User: The target is a NIPSNAP family protein from Aeromonas: MKTVEFLQYTLRSGTGNRFYQIMLNISVPLHQAAGIDVVTHGPSDHDPDSYLLVRAFESPELRERSLHAFYQSDAWRKGPREEIINSIEVNVMSVLSMDPAAIDALRHTLYCCEGEAARGGTISSVK

The starting minibinder is: MRSKEEIFREIVEVHRELQRESGFSKDIKIIIEYFPNGKTNIKVSLKRFNSRIARLIRRLVRLYRELIS

In silico complex, binder last:
């Protein structure tokens, strides 16, 4: 069993495309460099200003420690922090336990904006 | 049996309904724990609670159960 965090953001109107580029190019790579498993992320097919982030951790305690260290890091604070925080208007967070097999199924079967937009390697959502 | 994409879209919509029911610009934290005996523990970081929010959270718990099964 791993601890899985589902973050559903409502972004400030019109900021979704920029937010996605920051997530793809800066924030998710920083998570990965910190050893944080980003299971999936991306905007909604129907609303580019609705955004999902799913992160997995080995335990509730490691979730708390890993996120504390990450958000205190210079790479985060001097990098994407301000622009990310300024884009997020509302957050709903659900935390639950999942088997590693269920987590892996989410990686392979979720067809969020990333999946639909993935043809040809350069991606744009079609509404 | 529904696809995981369909279940996930419903989860997103329940999150958006919770945002609306909880009022202006709130951070909502929901901790869900499923037990083998079918019991579920739920913690929600909301100061004001009504029956519609309770129904939305119960629906969310069932959707996550379906997603992870």
């Amino acid at each position: 069993m791993k601890t899985v965090e589902f973050l559903q953001y409502t972004l400030r109107s019109g900021t979704g495309n920029r937010f996605y580029q920051i997530m793809l190019n800066i924030s998710v790579p920083l998570h990965q460099a910190a050893g944080i498993d980003v299971v999936t992320h991306g905007p909604s097919d129907h609303d580019p200003d609705s955004y999902l982030l799913v992160r997995a951790f080995e335990s509730p305690e490691l979730r708390e420690r890993s996120l504390h260290a990450f958000y205190q890091s210079d790479a985060w604070r001097k990098g994407p922090r301000e622009e990310i925080i300024n884009s997020i208007e509302v957050n709903v967070m659900s935390v639950l336990s999942m088997d590693p097999a269920a987590i892996d199924a989410l990686r392979h079967t979720l067809y969020c904006c990333e999946g639909e937009a993935a043809r040809g390697g350069t991606i744009s959502s079609v509404k | 049996m529904r696809s995981k994409e369909e279940i996930f879209r419903e989860i997103v919509e329940v999150h958006r309904e919770l945002q609306r029911e909880s009022g202006f610009s709130k951070d909502i934290k929901i901790i869900i724990e499923y037990f083998p005996n079918g019991k579920t523990n739920i913690k929600v970081s909301l100061k004001r609670f009504n029956s519609r929010i309770a129904r939305l959270i119960r629906r969310l718990v069932r959707l996550y159960r379906e997603l992870i099964s």

Model: All structures and effects on binding here are a prediction model's presumably reasonable guesses, not measurements.

User: Should I expect V12L to change binding?

Model: Yes, for the worse, in the prediction. In the binder's first helix, Val12 and its replacement both just graze target Gln8. Leucine's bulk adds no packing, and binder Tyr64 loses its hydrogen bond to target Ser94. The starting sequence remains the working design.

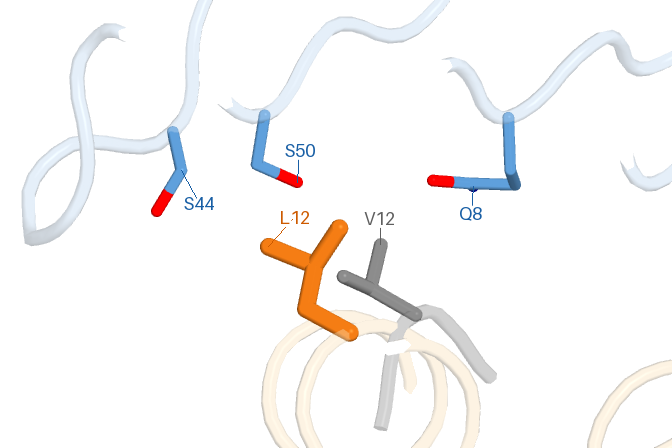
V12L beside target Gln8, Ser44 and Ser50, with the old side chain gray, the new one orange and target residues blue. Dashes in these pictures mark polar contacts in a single prediction; the text follows the consensus of the predictions, so the two can differ.

User: Does Y64H gain or lose affinity?

Model: It loses predicted affinity and is dropped. Tyr64, in the binder's second helix, packs against target Phe6, Ser94 and Leu96 and hydrogen-bonds to Ser94. Histidine keeps only Leu96, perhaps being too small and polar for this patch. Binder Arg16 also loses its salt bridge to target Asp47.

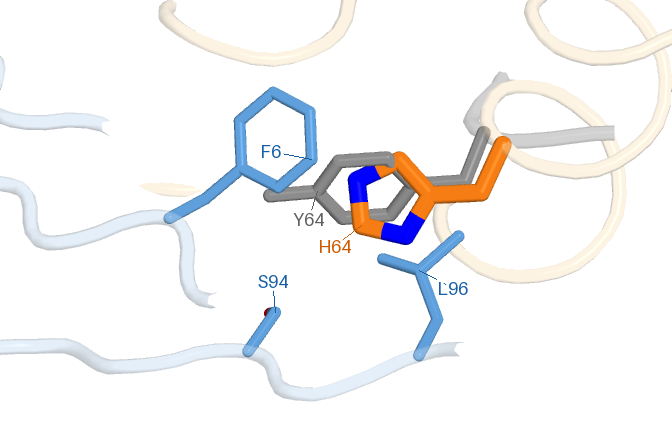
Y64H with target Phe6, Ser94 and Leu96.

User: How does H15N compare with the working design?

Model: It is predicted to bind far better and becomes the working design. In the first helix, asparagine keeps histidine's packing against target Gln8 and Val92 but hydrogen-bonds to Gln8 instead of Ser94. The compact amide probably pairs better with glutamine. The gain comes even though binder Tyr64 also loses its bond to Ser94.

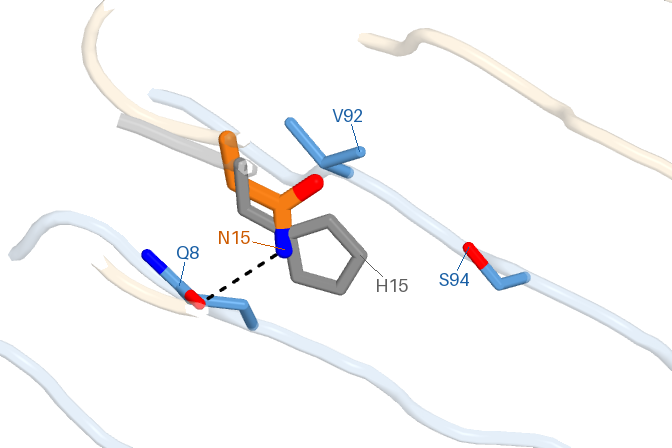
H15N with target Gln8, Val92 and Ser94.

User: True or false: Y34N strengthens binding.

Model: False; predicted binding is much weaker, so Tyr34 stays. On the binder's first strand, it only brushes target Leu96, and asparagine makes no lasting contact. So small a loss hardly explains the drop; the ring may support the binder's own fold.

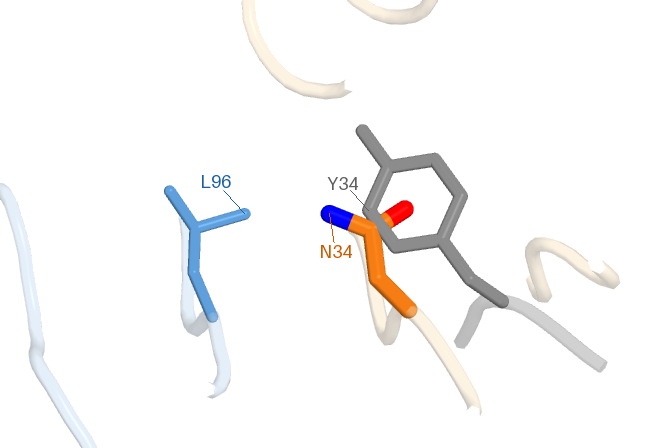
Y34N near target Leu96, with the old binder laid onto the new pose.

User: Would L60R be an upgrade?

Model: No, a large predicted downgrade, and it is discarded. Leu60, in the second helix, makes only glancing contact with target Ser94, yet with arginine the model cannot place the binder reliably. A long, charged side chain may disrupt hydrophobic packing behind the interface.

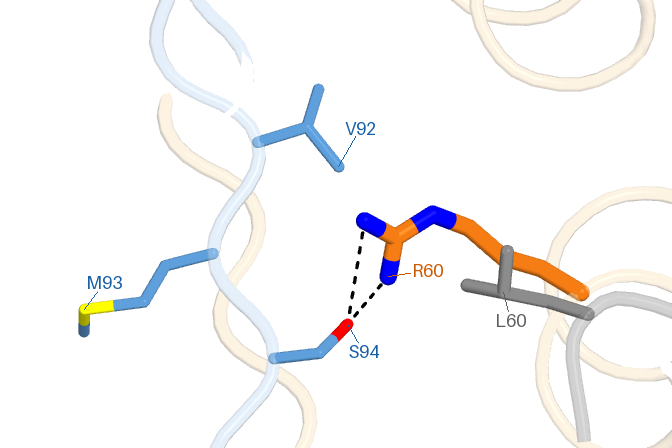
L60R near target Val92, Met93 and Ser94.

User: With K26E+K29P, does the binder hold on more firmly?

Model: No, much less firmly in the model, and neither is kept. The backbone of binder loop residue Lys26 hydrogen-bonds to target Asn91, while Lys29, on the first strand, rests against target Met93 near the like-charged Arg63. Neither replacement keeps steady contact, and the binder shifts. Proline tends to break strands, but the two effects cannot be separated.

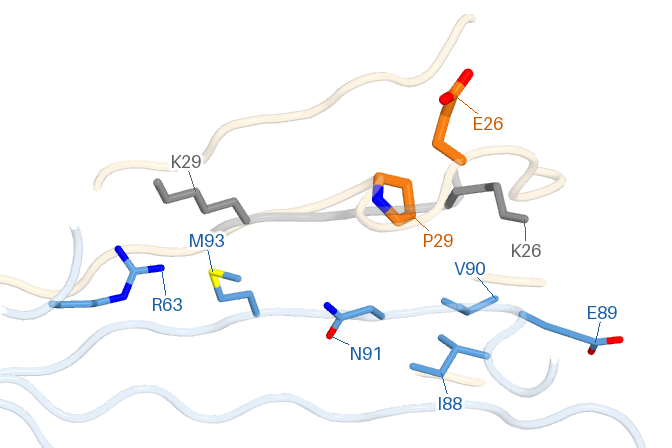
K26E+K29P with target Arg63, Glu89, Asn91 and Met93.

User: Should I expect I31L to leave binding intact?

Model: Yes, predicted binding is about the same. On the first strand, leucine packs against target Val95, which isoleucine only skims. The closer hydrophobic contact brings no clear benefit, so Ile31 stays.

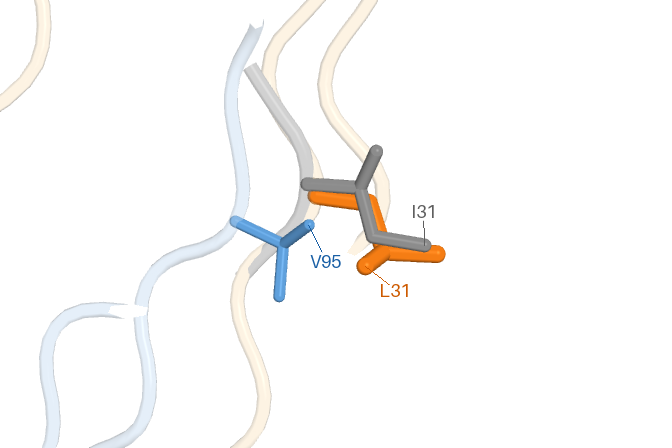
I31L beside target Val95.

User: Tell me whether Y64F gains or loses affinity.

Model: It loses a great deal of predicted affinity and is set aside. Phenylalanine still packs against target Phe6, Ser94 and Leu96, but the binder slides. Its Ile30 and Ile32 form new backbone bonds to target Asn91 and Met93, while its first helix loses packing against target Phe6, Gln8 and Val92. Why the hydroxyl matters is unclear, since it has no bond to the target in the working design.

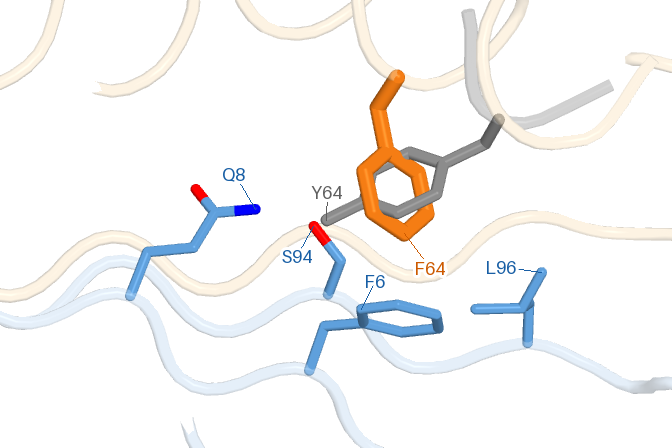
Y64F with target Phe6, Gln8, Ser94 and Leu96.

User: How does Y34R measure up?

Model: It falls far short in the prediction and is dropped. Tyrosine's light touch on target Leu96 gives way to an uncertain placement of the whole binder. With both asparagine and arginine faring badly, the aromatic ring probably has a structural role.

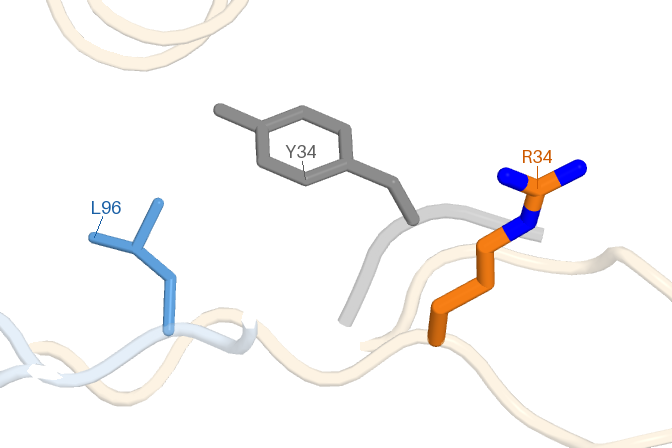
Y34R near target Leu96, laid onto the earlier design's pose.

User: True or false: R16E improves binding.

Model: False; modelled binding is far weaker, so Arg16 stays. Its salt bridge from the first helix to target Asp47 is replaced by glutamate's hydrogen bonds to target Ser44, His46 and Ser50. The binder shifts, and its Lys26 and Ile28 lose backbone bonds to target Asn91 and Met93. This acidic loop seems to prefer a positive partner.

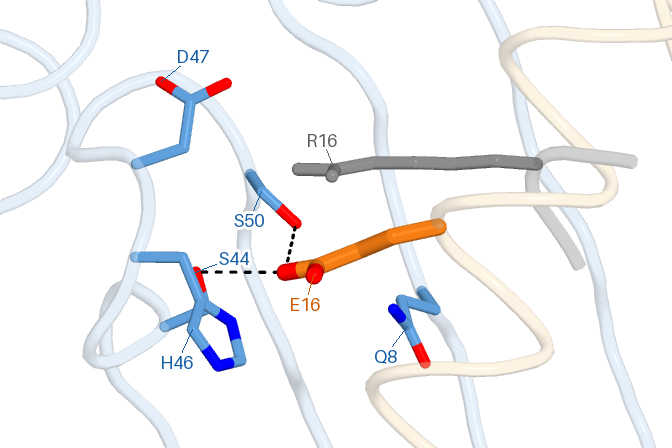
R16E with target Ser44, His46, Asp47 and Ser50.

User: Suppose E5R is swapped in. Is that an upgrade?

Model: Yes, a predicted upgrade, and it joins the working design. Early in the first helix, Glu5 simply lies against target Leu110. Arginine forms a salt bridge with target Asp45 and a hydrogen bond to the backbone of target Thr109. Positive charge again appears to suit the acidic loop.

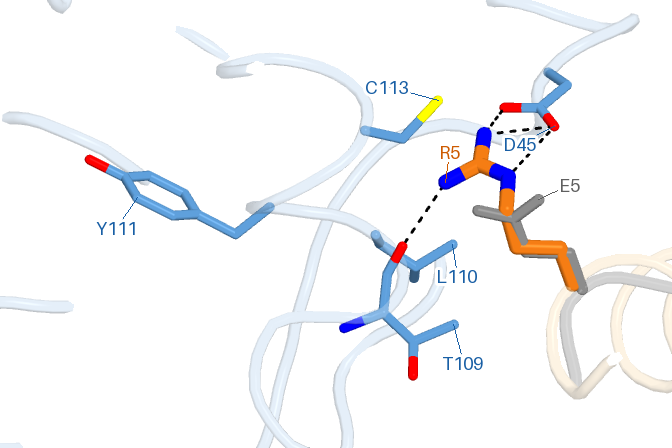
E5R with target Asp45, Thr109 and Leu110.

User: Does K26N give a firmer hold?

Model: No, the predicted hold is about as firm, and Lys26 stays. The loop residue loses its backbone bond to target Asn91, leaving slight contact with Val90 and Asn91. Neighboring binder Asp27 gains packing and a hydrogen bond to Asn91's backbone, which may compensate.

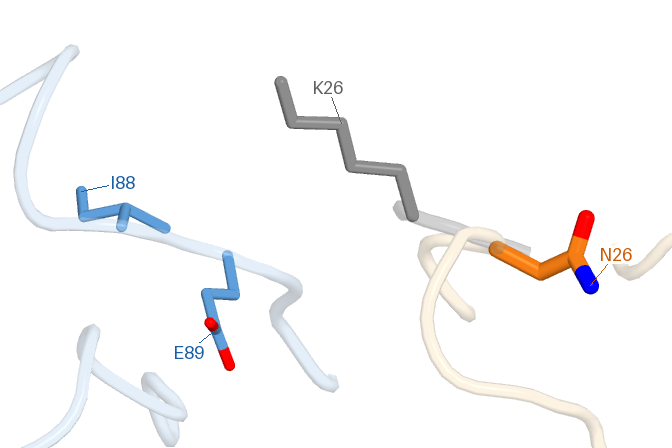
K26N near target Ile88 and Glu89.

User: Should I expect R9Q+V12M to change binding?

Model: Yes, for the better, as predicted, and both first-helix substitutions are carried forward. Gln9 trades arginine's salt bridge with target Asp45 for hydrogen bonds to Ser44 and Asp45. Met12 keeps valine's contacts with target Gln8 and Leu52 and also reaches Ser44, Ser50 and Tyr51. Binder Phe8 gains packing against target Thr40 and Val54. Flexible methionine may fit where branched leucine does not, though neither substitution can be credited alone.

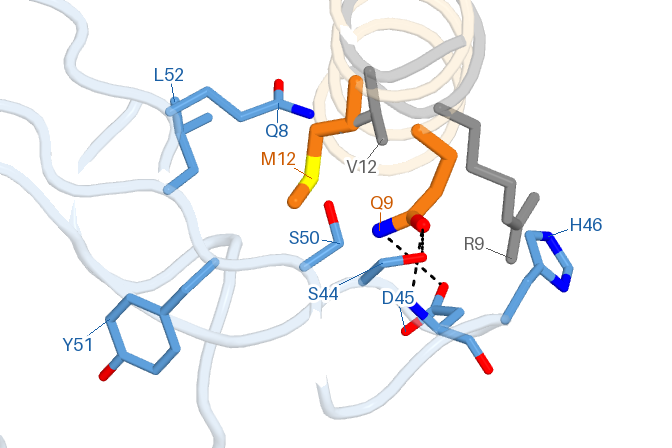
R9Q+V12M with target Gln8, Ser44, Asp45, Ser50, Tyr51 and Leu52.

User: Does N15I+L18Y gain or lose affinity?

Model: It loses heavily in the prediction and is discarded. In the first helix, Asn15 hydrogen-bonds to target Gln8, and Leu18 grazes target Val92. The mutant has no dependable binding position. Isoleucine cannot make that side-chain bond and tyrosine may crowd its neighbors; either could be responsible.

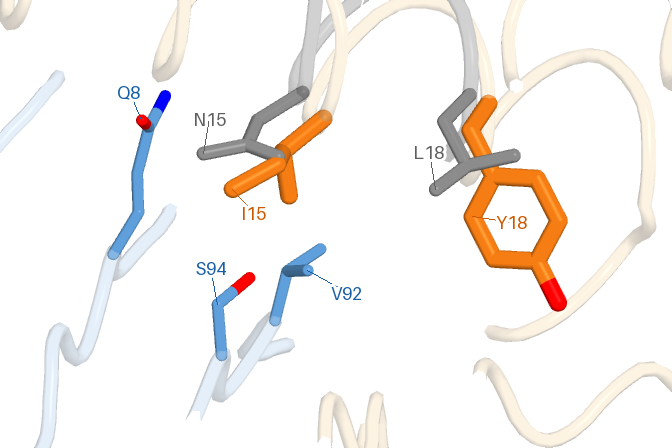
N15I+L18Y near target Gln8, Val92 and Ser94, laid onto the earlier design's pose.

User: How does Y64F compare on the current working design?

Model: It again falls far short in predicted binding, so Tyr64 stays. Packing against target Phe6, Ser94 and Leu96 persists, binder Tyr34 settles against Leu96, and binder Lys29 moves away from target Arg63. These contacts do not explain the loss.

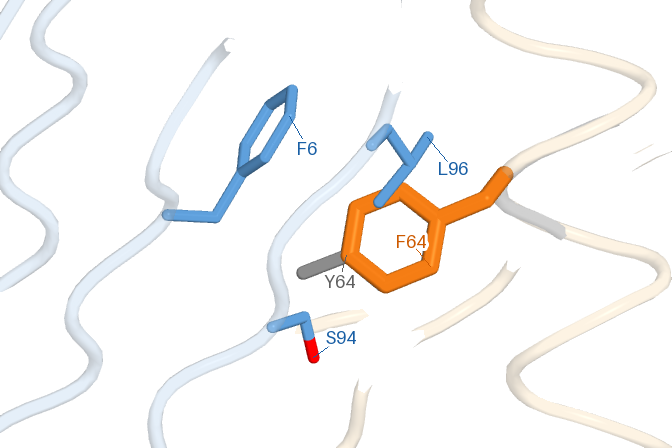
Y64F with target Phe6, Ser94 and Leu96.

User: True or false: F8E+D27Y strengthens binding.

Model: False; predicted binding is far weaker, and both are dropped. Phe8, in the first helix, fills a largely hydrophobic pocket formed by target Phe6, Thr40, Leu52, Val54, Leu106, Thr109 and Leu110. Asp27, on the first strand, hydrogen-bonds to target Asn91. The model cannot settle on a placement for the mutant. Burying glutamate's charge is a likely cause, though D27Y may contribute.

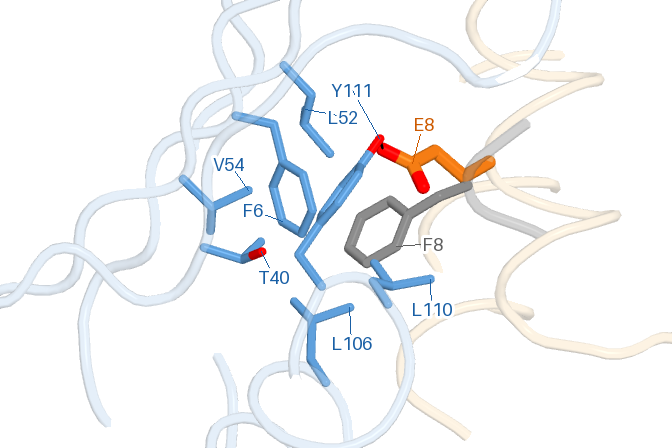
F8E with target Phe6, Thr40, Leu52, Val54, Leu106 and Leu110.

User: Would F24Y be an upgrade?

Model: No, more of a wash in the prediction, so Phe24 stays. Either ring in this binder loop only brushes target Val90, and the hydroxyl finds no partner on the target.

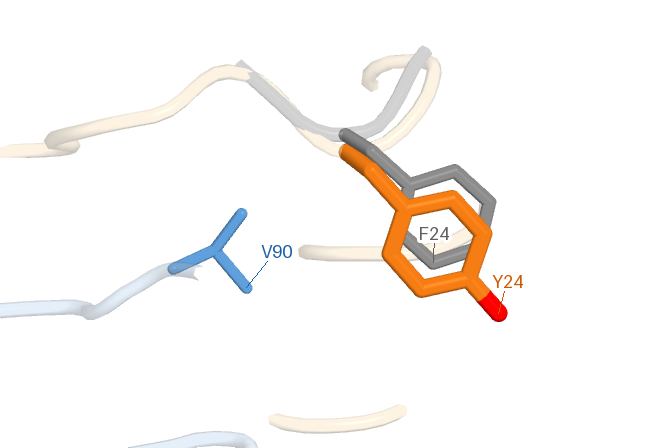
F24Y beside target Val90.

User: Which design is best overall?

Model: The one carrying E5R+R9Q+V12M+H15N, predicted to bind far better than the start: MRSKREIFQEIMEVNRELQRESGFSKDIKIIIEYFPNGKTNIKVSLKRFNSRIARLIRRLVRLYRELIS

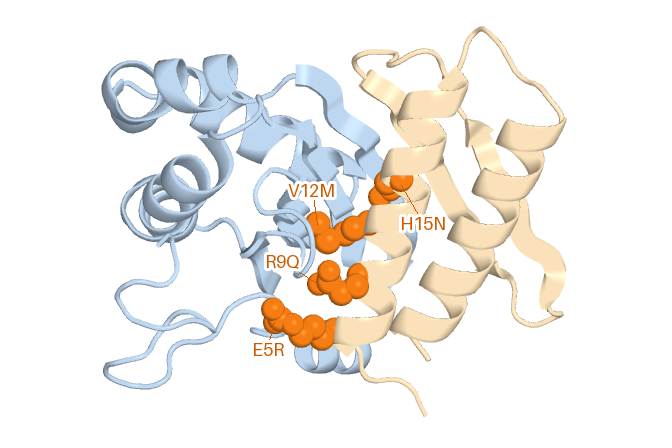
The final complex, with the target pale blue, the binder pale orange and side chains that differ from the start as orange spheres.

User: What does this target want from a binder?

Model: The predictions favor a strand whose backbone, at binder Ile28, Ile30 and Ile32, pairs with target Asn91, Met93 and Val95. Beside it, binder Phe8 fills the hydrophobic pocket, while Tyr64, Leu67 and Ile68 cover the patch around target Phe6, Leu96, Met98 and Leu106.

Along the first helix, they favor arginines at 5 and 16 for target Asp45 and Asp47, a small amide at 15 for target Gln8, and glutamine at 9 together with methionine at 12 around target Ser44. Binder Gln19 adds a hydrogen bond to target Thr10.

They disfavor negative charge facing the acidic loop and replacing Tyr34, Leu60 or Tyr64. Proline in the strand and charge in the pocket also look risky, though each appears only in a double mutant. The mild substitutions at binder positions 24, 26 and 31 make little predicted difference.